Interviewer: What is the target, and where does the binder sit?

Designer: It is a bacterial anti-sigma factor antagonist. The binder, a nanobody, covers a largely hydrophobic patch of helices and adjoining loops, with some polar and charged residues. Every structure and effect described here is a prediction, and none comes from a binding measurement.

Interviewer: The target sequence is: MATVNVEQTQQGVVLKIDGRFDFNLHGEFRDAYEGALRENEPAKFIIDMAGTEYMDSSALGMLLILRDRLGCNSNRQVIVNCNKDILEILQVSNFDKLFTIQ

The starting nanobody, our first parent sequence, is: QVQLQESGGGLVQAGGSLRLSCAASERTSNILVRGWFRQAPGREREFLAQILWFVGLTYYAESVKDRTTISRDNAKNTVYLEMNNLNADDTGIYFCAAVEIIIRGGRPLKTYWGQGTQVTVSS

What does N30Q do in CDR1, where N30 only grazes target Y54?

Designer: Predicted binding is essentially unchanged, so the parent sequence stays. The longer glutamine hydrogen-bonds to target Y54, but that bond may do little more than replace one with water.

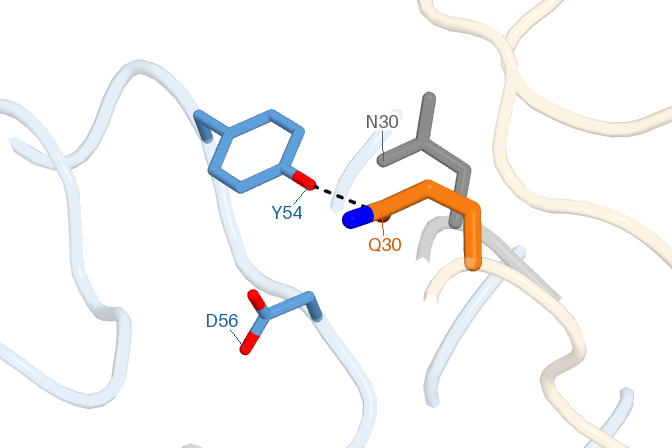
N30Q, with the old side chain in gray, the new one in orange, and target Y54 and D56 in blue. These views use one predicted model apiece and draw its polar contacts as dashes; the description keeps to bonds found in a majority of the models.

Interviewer: How about I31S, L52I and P108M together? I31's backbone hydrogen-bonds to target S57, L52 rests on target S93 and F95, and P108 meets target D85 and E88.

Designer: This variant is expected to bind about as well and is not kept. S31 and I52 preserve those contacts, M108 lies against target Y54, D85 and I89, and binder V55 reaches target L64. Position 31 probably accepts serine because its bond uses the backbone.

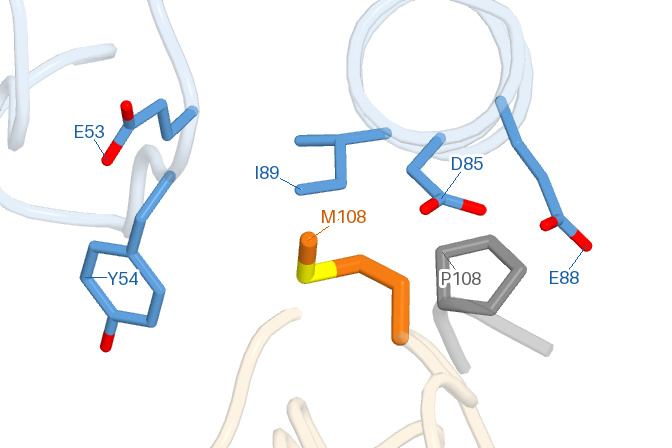
P108M beside target E53, Y54, D85, E88 and I89.

Interviewer: In CDR3, V99 contacts target V92 and I103 contacts target Y54. What about V99L with I103G?

Designer: The pair is predicted to weaken binding, and no reliable binding arrangement emerges. Leucine might crowd target V92, or glycine might loosen the loop; this variant cannot separate the two.

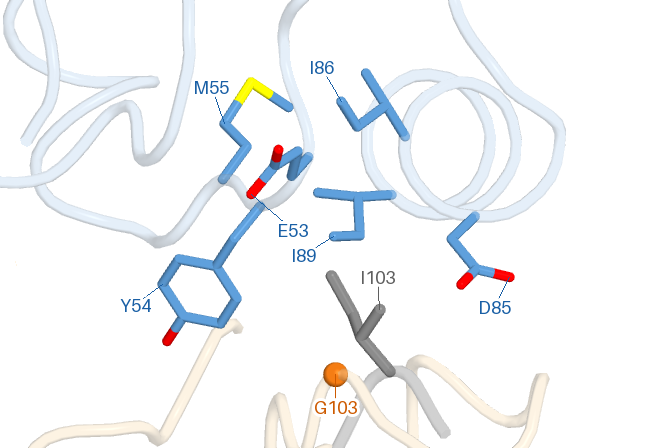
I103G with target E53, Y54, M55, D85, I86 and I89.

Interviewer: And I31K with L32P? I31 has its backbone bond to target S57, while L32 sits against target I89 and V92.

Designer: I expect a much weaker binder, with no dependable placement. Proline restricts the backbone and could distort CDR1, while lysine brings a charge near a hydrophobic surface. Either could contribute.

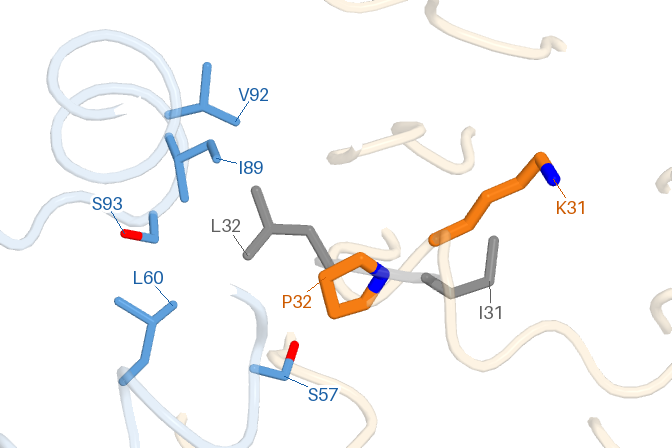
I31K and L32P laid onto the parent pose, near target S57, L60, I89, V92 and S93.

Interviewer: Q50 in CDR2 hydrogen-bonds to the backbone of target V92. What happens with Q50F?

Designer: That mutation alone is predicted to weaken binding sharply, leaving the complex poorly defined. Phenylalanine cannot make the hydrogen bond, and its ring may not fit the space.

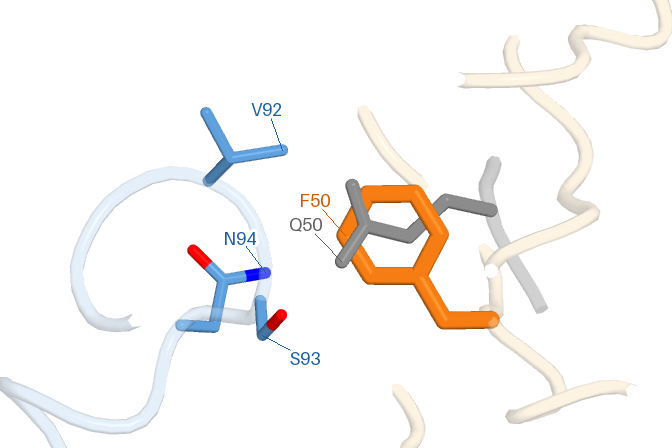
Q50F beside target V92, S93 and N94.

Interviewer: Take N30R, Y59E and P108I. N30 brushes target Y54, Y59 rests on target N94, and P108 meets target D85 and E88.

Designer: Together they are expected to hurt badly, and the new contacts are uncertain. Trading an aromatic ring for a charge at position 59 is one plausible cause, but the other mutations may matter too.

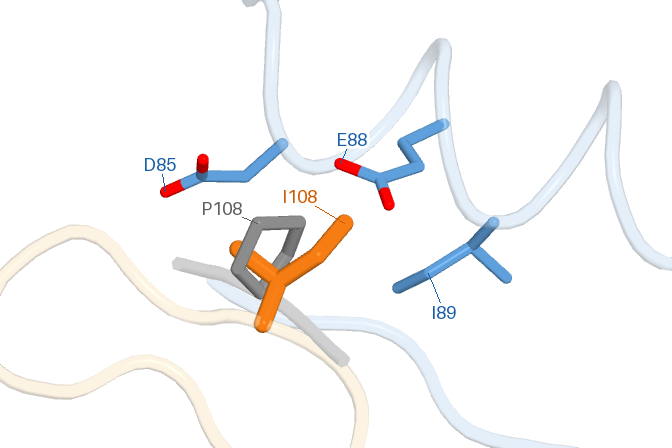
P108I with target D85, E88 and I89.

Interviewer: What about Q50T and Y59L, at the CDR2 residues that contact target V92 and N94?

Designer: The variant is predicted to bind far more weakly, without a settled position on the target. Threonine is polar but probably too short for glutamine's bond, and leucine lacks tyrosine's flat face.

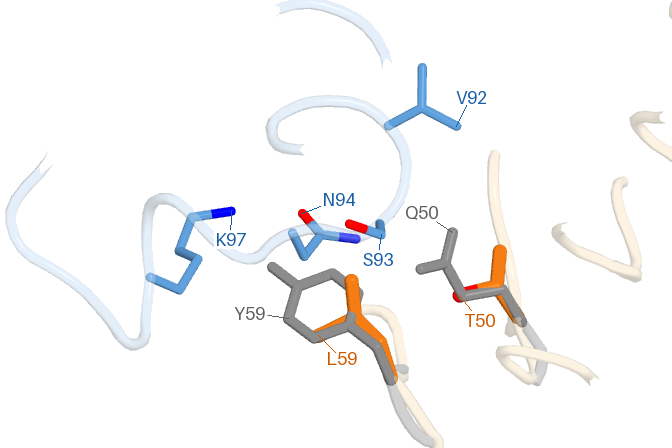
Q50T and Y59L laid onto the parent pose, near target V92, S93, N94 and K97.

Interviewer: L52 nestles against target S93 and F95. How does L52F fare?

Designer: It is expected to be a much weaker binder, and its placement is unclear. Since isoleucine is tolerated here in a combination, the likely problem is the ring's size or shape.

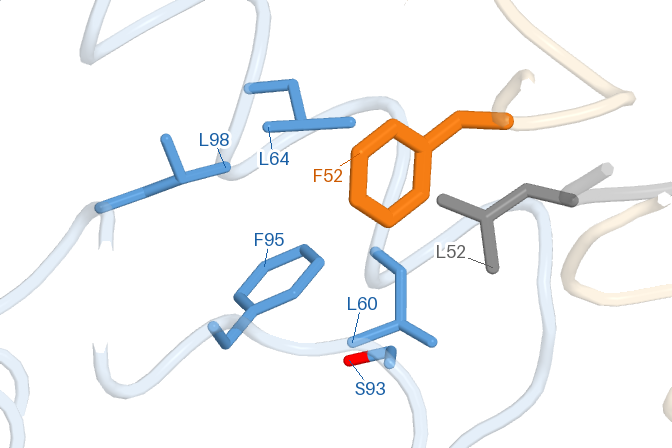
L52F among target L60, L64, S93, F95 and L98.

Interviewer: Consider L32D, F54H and I103V. L32 touches target I89 and V92, binder F54 touches target S57 and S58, and I103 touches target Y54.

Designer: These are predicted to weaken binding greatly, with no trustworthy contacts to inspect. I suspect the aspartate, because burying a charge against hydrophobic residues is costly, but its effect is not isolated.

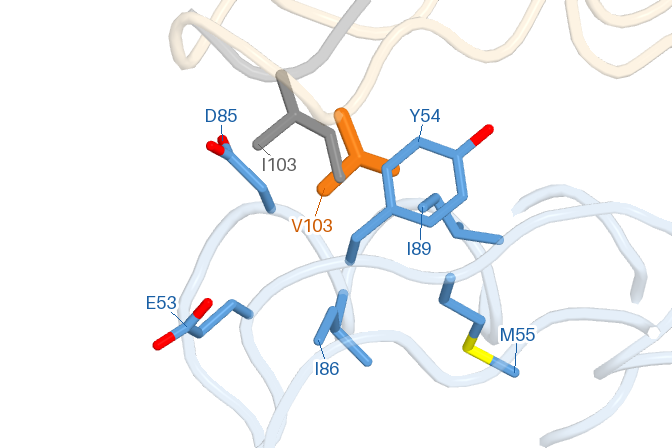
I103V with target E53, Y54, M55, D85, I86 and I89.

Interviewer: L109 in CDR3 lies across target E88, I89 and V92. What does L109N do?

Designer: It is expected to hurt severely, and the nanobody has no clear docking position. Asparagine is similar in size but polar, which suggests this helix needs a hydrophobic partner.

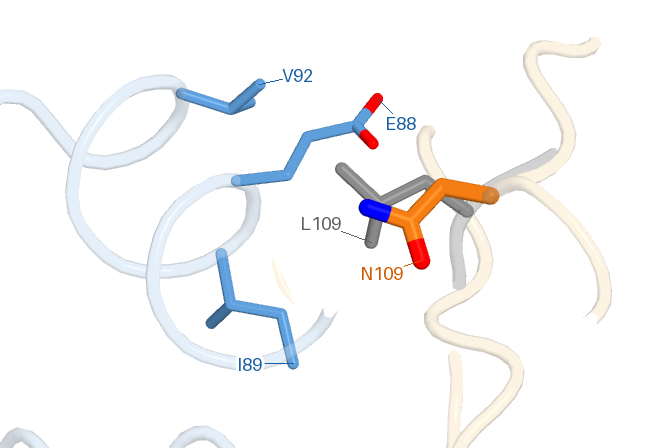
L109N laid onto the parent pose, beside target E88, I89 and V92.

Interviewer: And Y59G with P108V, where tyrosine meets target N94 and proline meets target D85 and E88?

Designer: This variant is predicted to bind much more weakly, with uncertain geometry. Glycine removes the side chain, and valine releases proline's constraint on CDR3, so lost packing and altered loop shape are both possible causes.

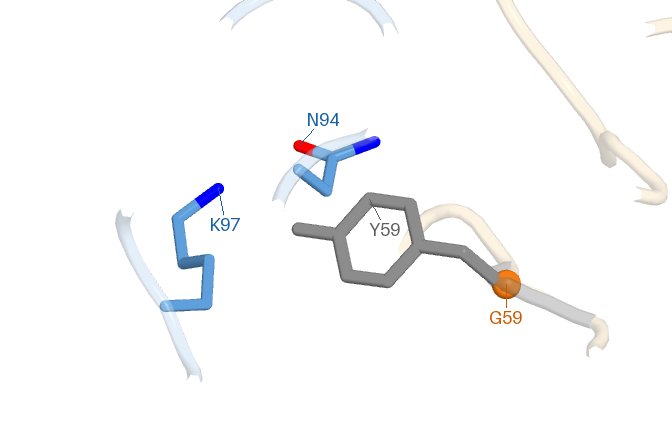
Y59G laid onto the parent pose, near target N94 and K97.

Interviewer: What about Y59F with G105A? Y59 rests on target N94, and G105 has no consistent target contact.

Designer: The pair is predicted to strengthen binding, and this becomes the parent sequence. F59 keeps target N94 and adds L98, binder V55 gains target L64, and A105 still has no steady contact. Dropping the hydroxyl while keeping the ring may suit the target's nearby leucine, though alanine could also help by stiffening CDR3.

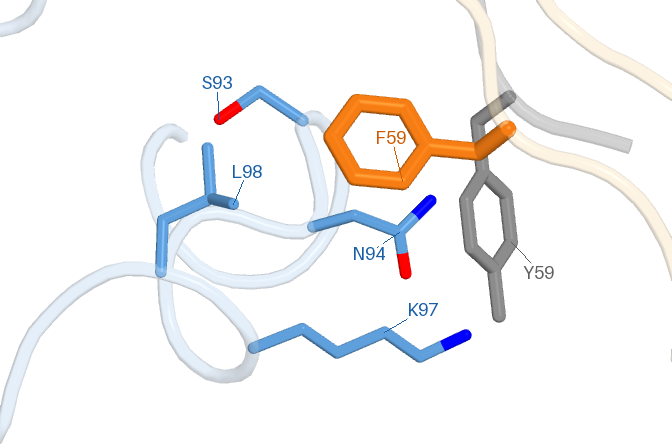
Y59F with target S93, N94, K97 and L98.

Interviewer: On that parent sequence, what does I103G do alone, given that I103 leans on target Y54?

Designer: The variant is predicted to bind more tightly and is carried forward. G103 only skims target Y54, but binder G106 gains a backbone hydrogen bond to target D85, and P108 reaches target I89. Glycine probably lets the loop settle closer. That points toward V99L as the trouble in the earlier pair, although the parent sequence differs.

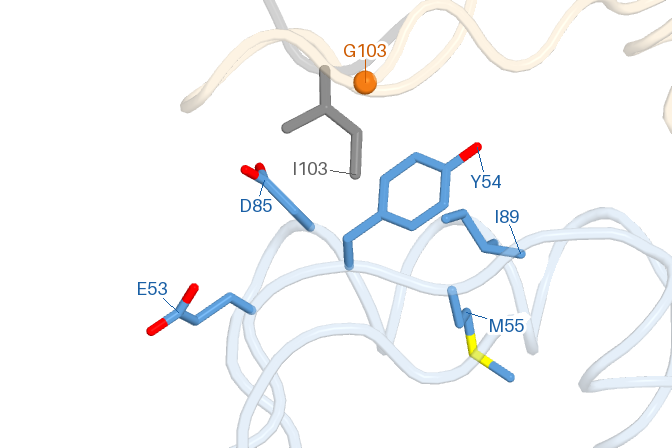
I103G beside target E53, Y54, M55, D85 and I89.

Interviewer: I101 sits on target Y54 and D56, while R107 grazes target D85. How about I101T with R107S?

Designer: They are expected to hurt, so the parent sequence stands. T101 only brushes target Y54, M55 and D56, and S107 stays marginal. Binder L32 trades target V92 for S57, and N30 loses a hydrogen bond it has to target Y54 in the parent. Reduced hydrophobic bulk at position 101 is a likely explanation.

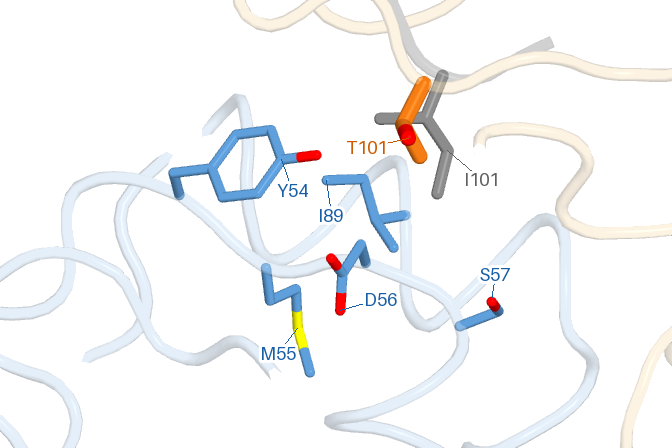
I101T with target Y54, M55, D56, S57 and I89.

Interviewer: What of V33L, F54Q and E100L? V33 lightly touches target V92 and S93, while binder F54 and E100 have no steady contacts in this parent.

Designer: This is expected to be a stronger binder, and all three join the parent sequence. L33 presses against target V92, Q54 grazes target S57, and L100 has no consistent contact. Binder L32 and V99 give up their packing against target V92, and N30 loses its bond to target Y54. The longer L33 may take over covering that valine, but no single mutation can be credited.

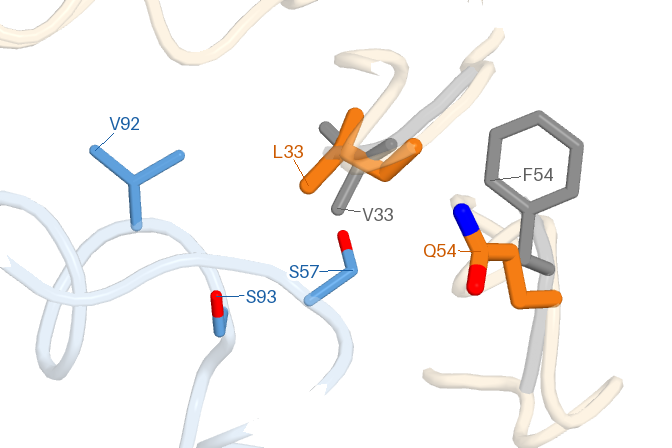
V33L and F54Q near target S57, V92 and S93.

Interviewer: L32 now just skims target S57, L60, V92 and S93, and G106's backbone bonds to target D85. What happens with L32F and G106F?

Designer: They are predicted to weaken binding drastically, leaving no reliable arrangement. A ring at position 32 may crowd the interface, and position 106 may need a backbone shape that favors glycine.

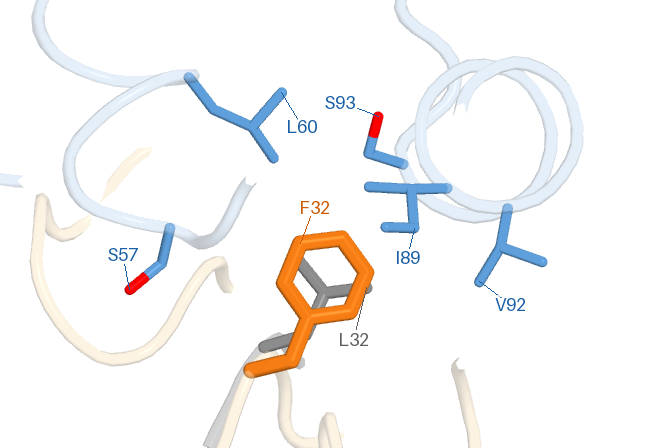
L32F among target S57, L60, I89, V92 and S93.

Interviewer: And F59S with I101N? F59 now contacts target N94, K97 and L98, and I101 contacts target Y54, D56 and I89.

Designer: I expect a far weaker binder, whose position cannot be pinned down. Both mutations put small polar groups in place of hydrophobic ones, probably undermining two separate parts of the interface.

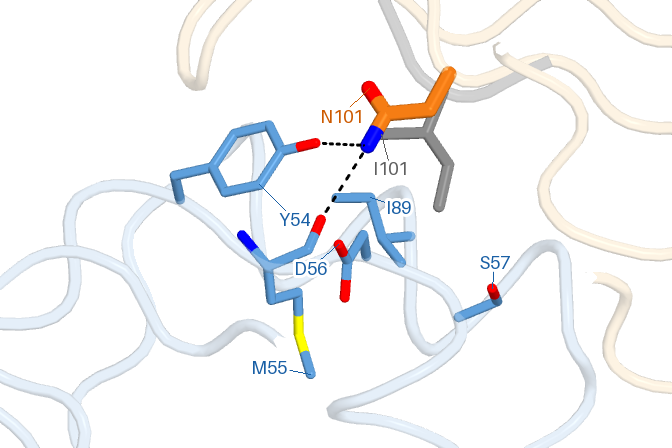
I101N with target Y54, M55, D56, S57 and I89.

Interviewer: What about L32I alone, given leucine's light contact with target S57, L60, V92 and S93?

Designer: It is predicted to bind much more weakly and is not kept. I32 settles against target S57 and L60, the backbone bond to target S57 passes from binder I31 to S29, and F59 loses target K97. Branching next to the backbone may shift CDR1, though these contacts do not fully explain so large an effect.

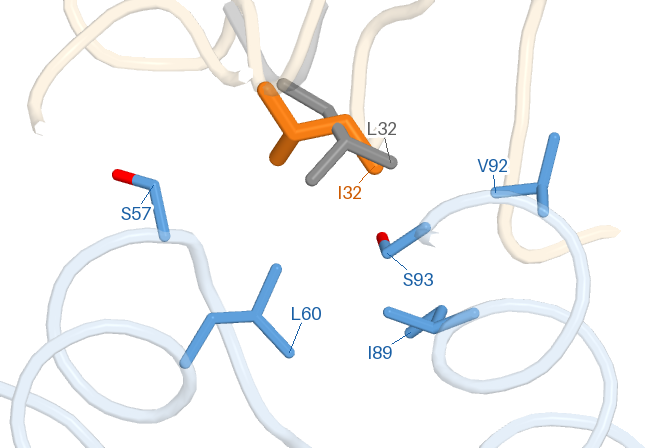
L32I beside target S57, L60, I89, V92 and S93.

Interviewer: Which design comes out best overall?

Designer: The one carrying V33L, F54Q, Y59F, E100L, I103G and G105A. It is predicted to bind far more tightly than the start, with a confidently modelled interface.

Its sequence is: QVQLQESGGGLVQAGGSLRLSCAASERTSNILLRGWFRQAPGREREFLAQILWQVGLTFYAESVKDRTTISRDNAKNTVYLEMNNLNADDTGIYFCAAVLIIGRAGRPLKTYWGQGTQVTVSS

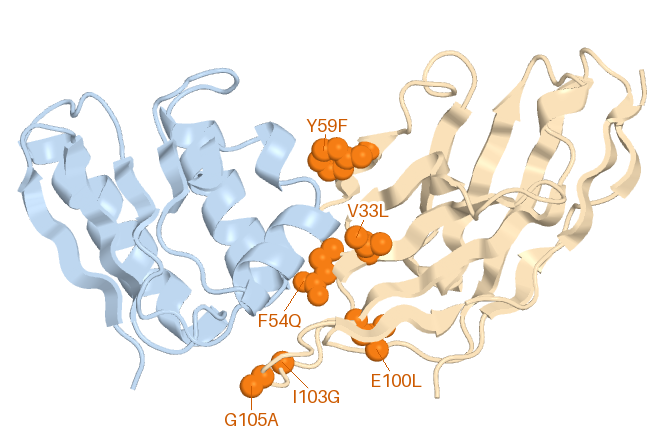
The whole final complex, with the target pale blue, the binder pale orange, and side chains that differ from the start as orange spheres.

Interviewer: So what does this target want from a binder?

Designer: The predictions favor closely fitted hydrophobic side chains. Binder L33 and L109 cover target V92, while I101, P108 and L109 surround target I89. In CDR2, binder V55 and L57 meet target L64, position 52 suits leucine or isoleucine, and position 59 favors an aromatic ring, with phenylalanine reaching target N94, K97 and L98.

They also favor keeping the hydrogen bonds from binder Q50's side chain to the target V92 backbone, and from the I31 and G106 backbones to target S57 and D85, respectively. Glycine at binder position 103 appears to enable the latter bond, and position 32 is best left as leucine despite its light contacts.

The clearest things to avoid in the binder are phenylalanine at 50 or 52, isoleucine at 32, and a polar residue such as asparagine at 109. Combined mutations also argue, less directly, against losing the ring at 59 or making 101 polar.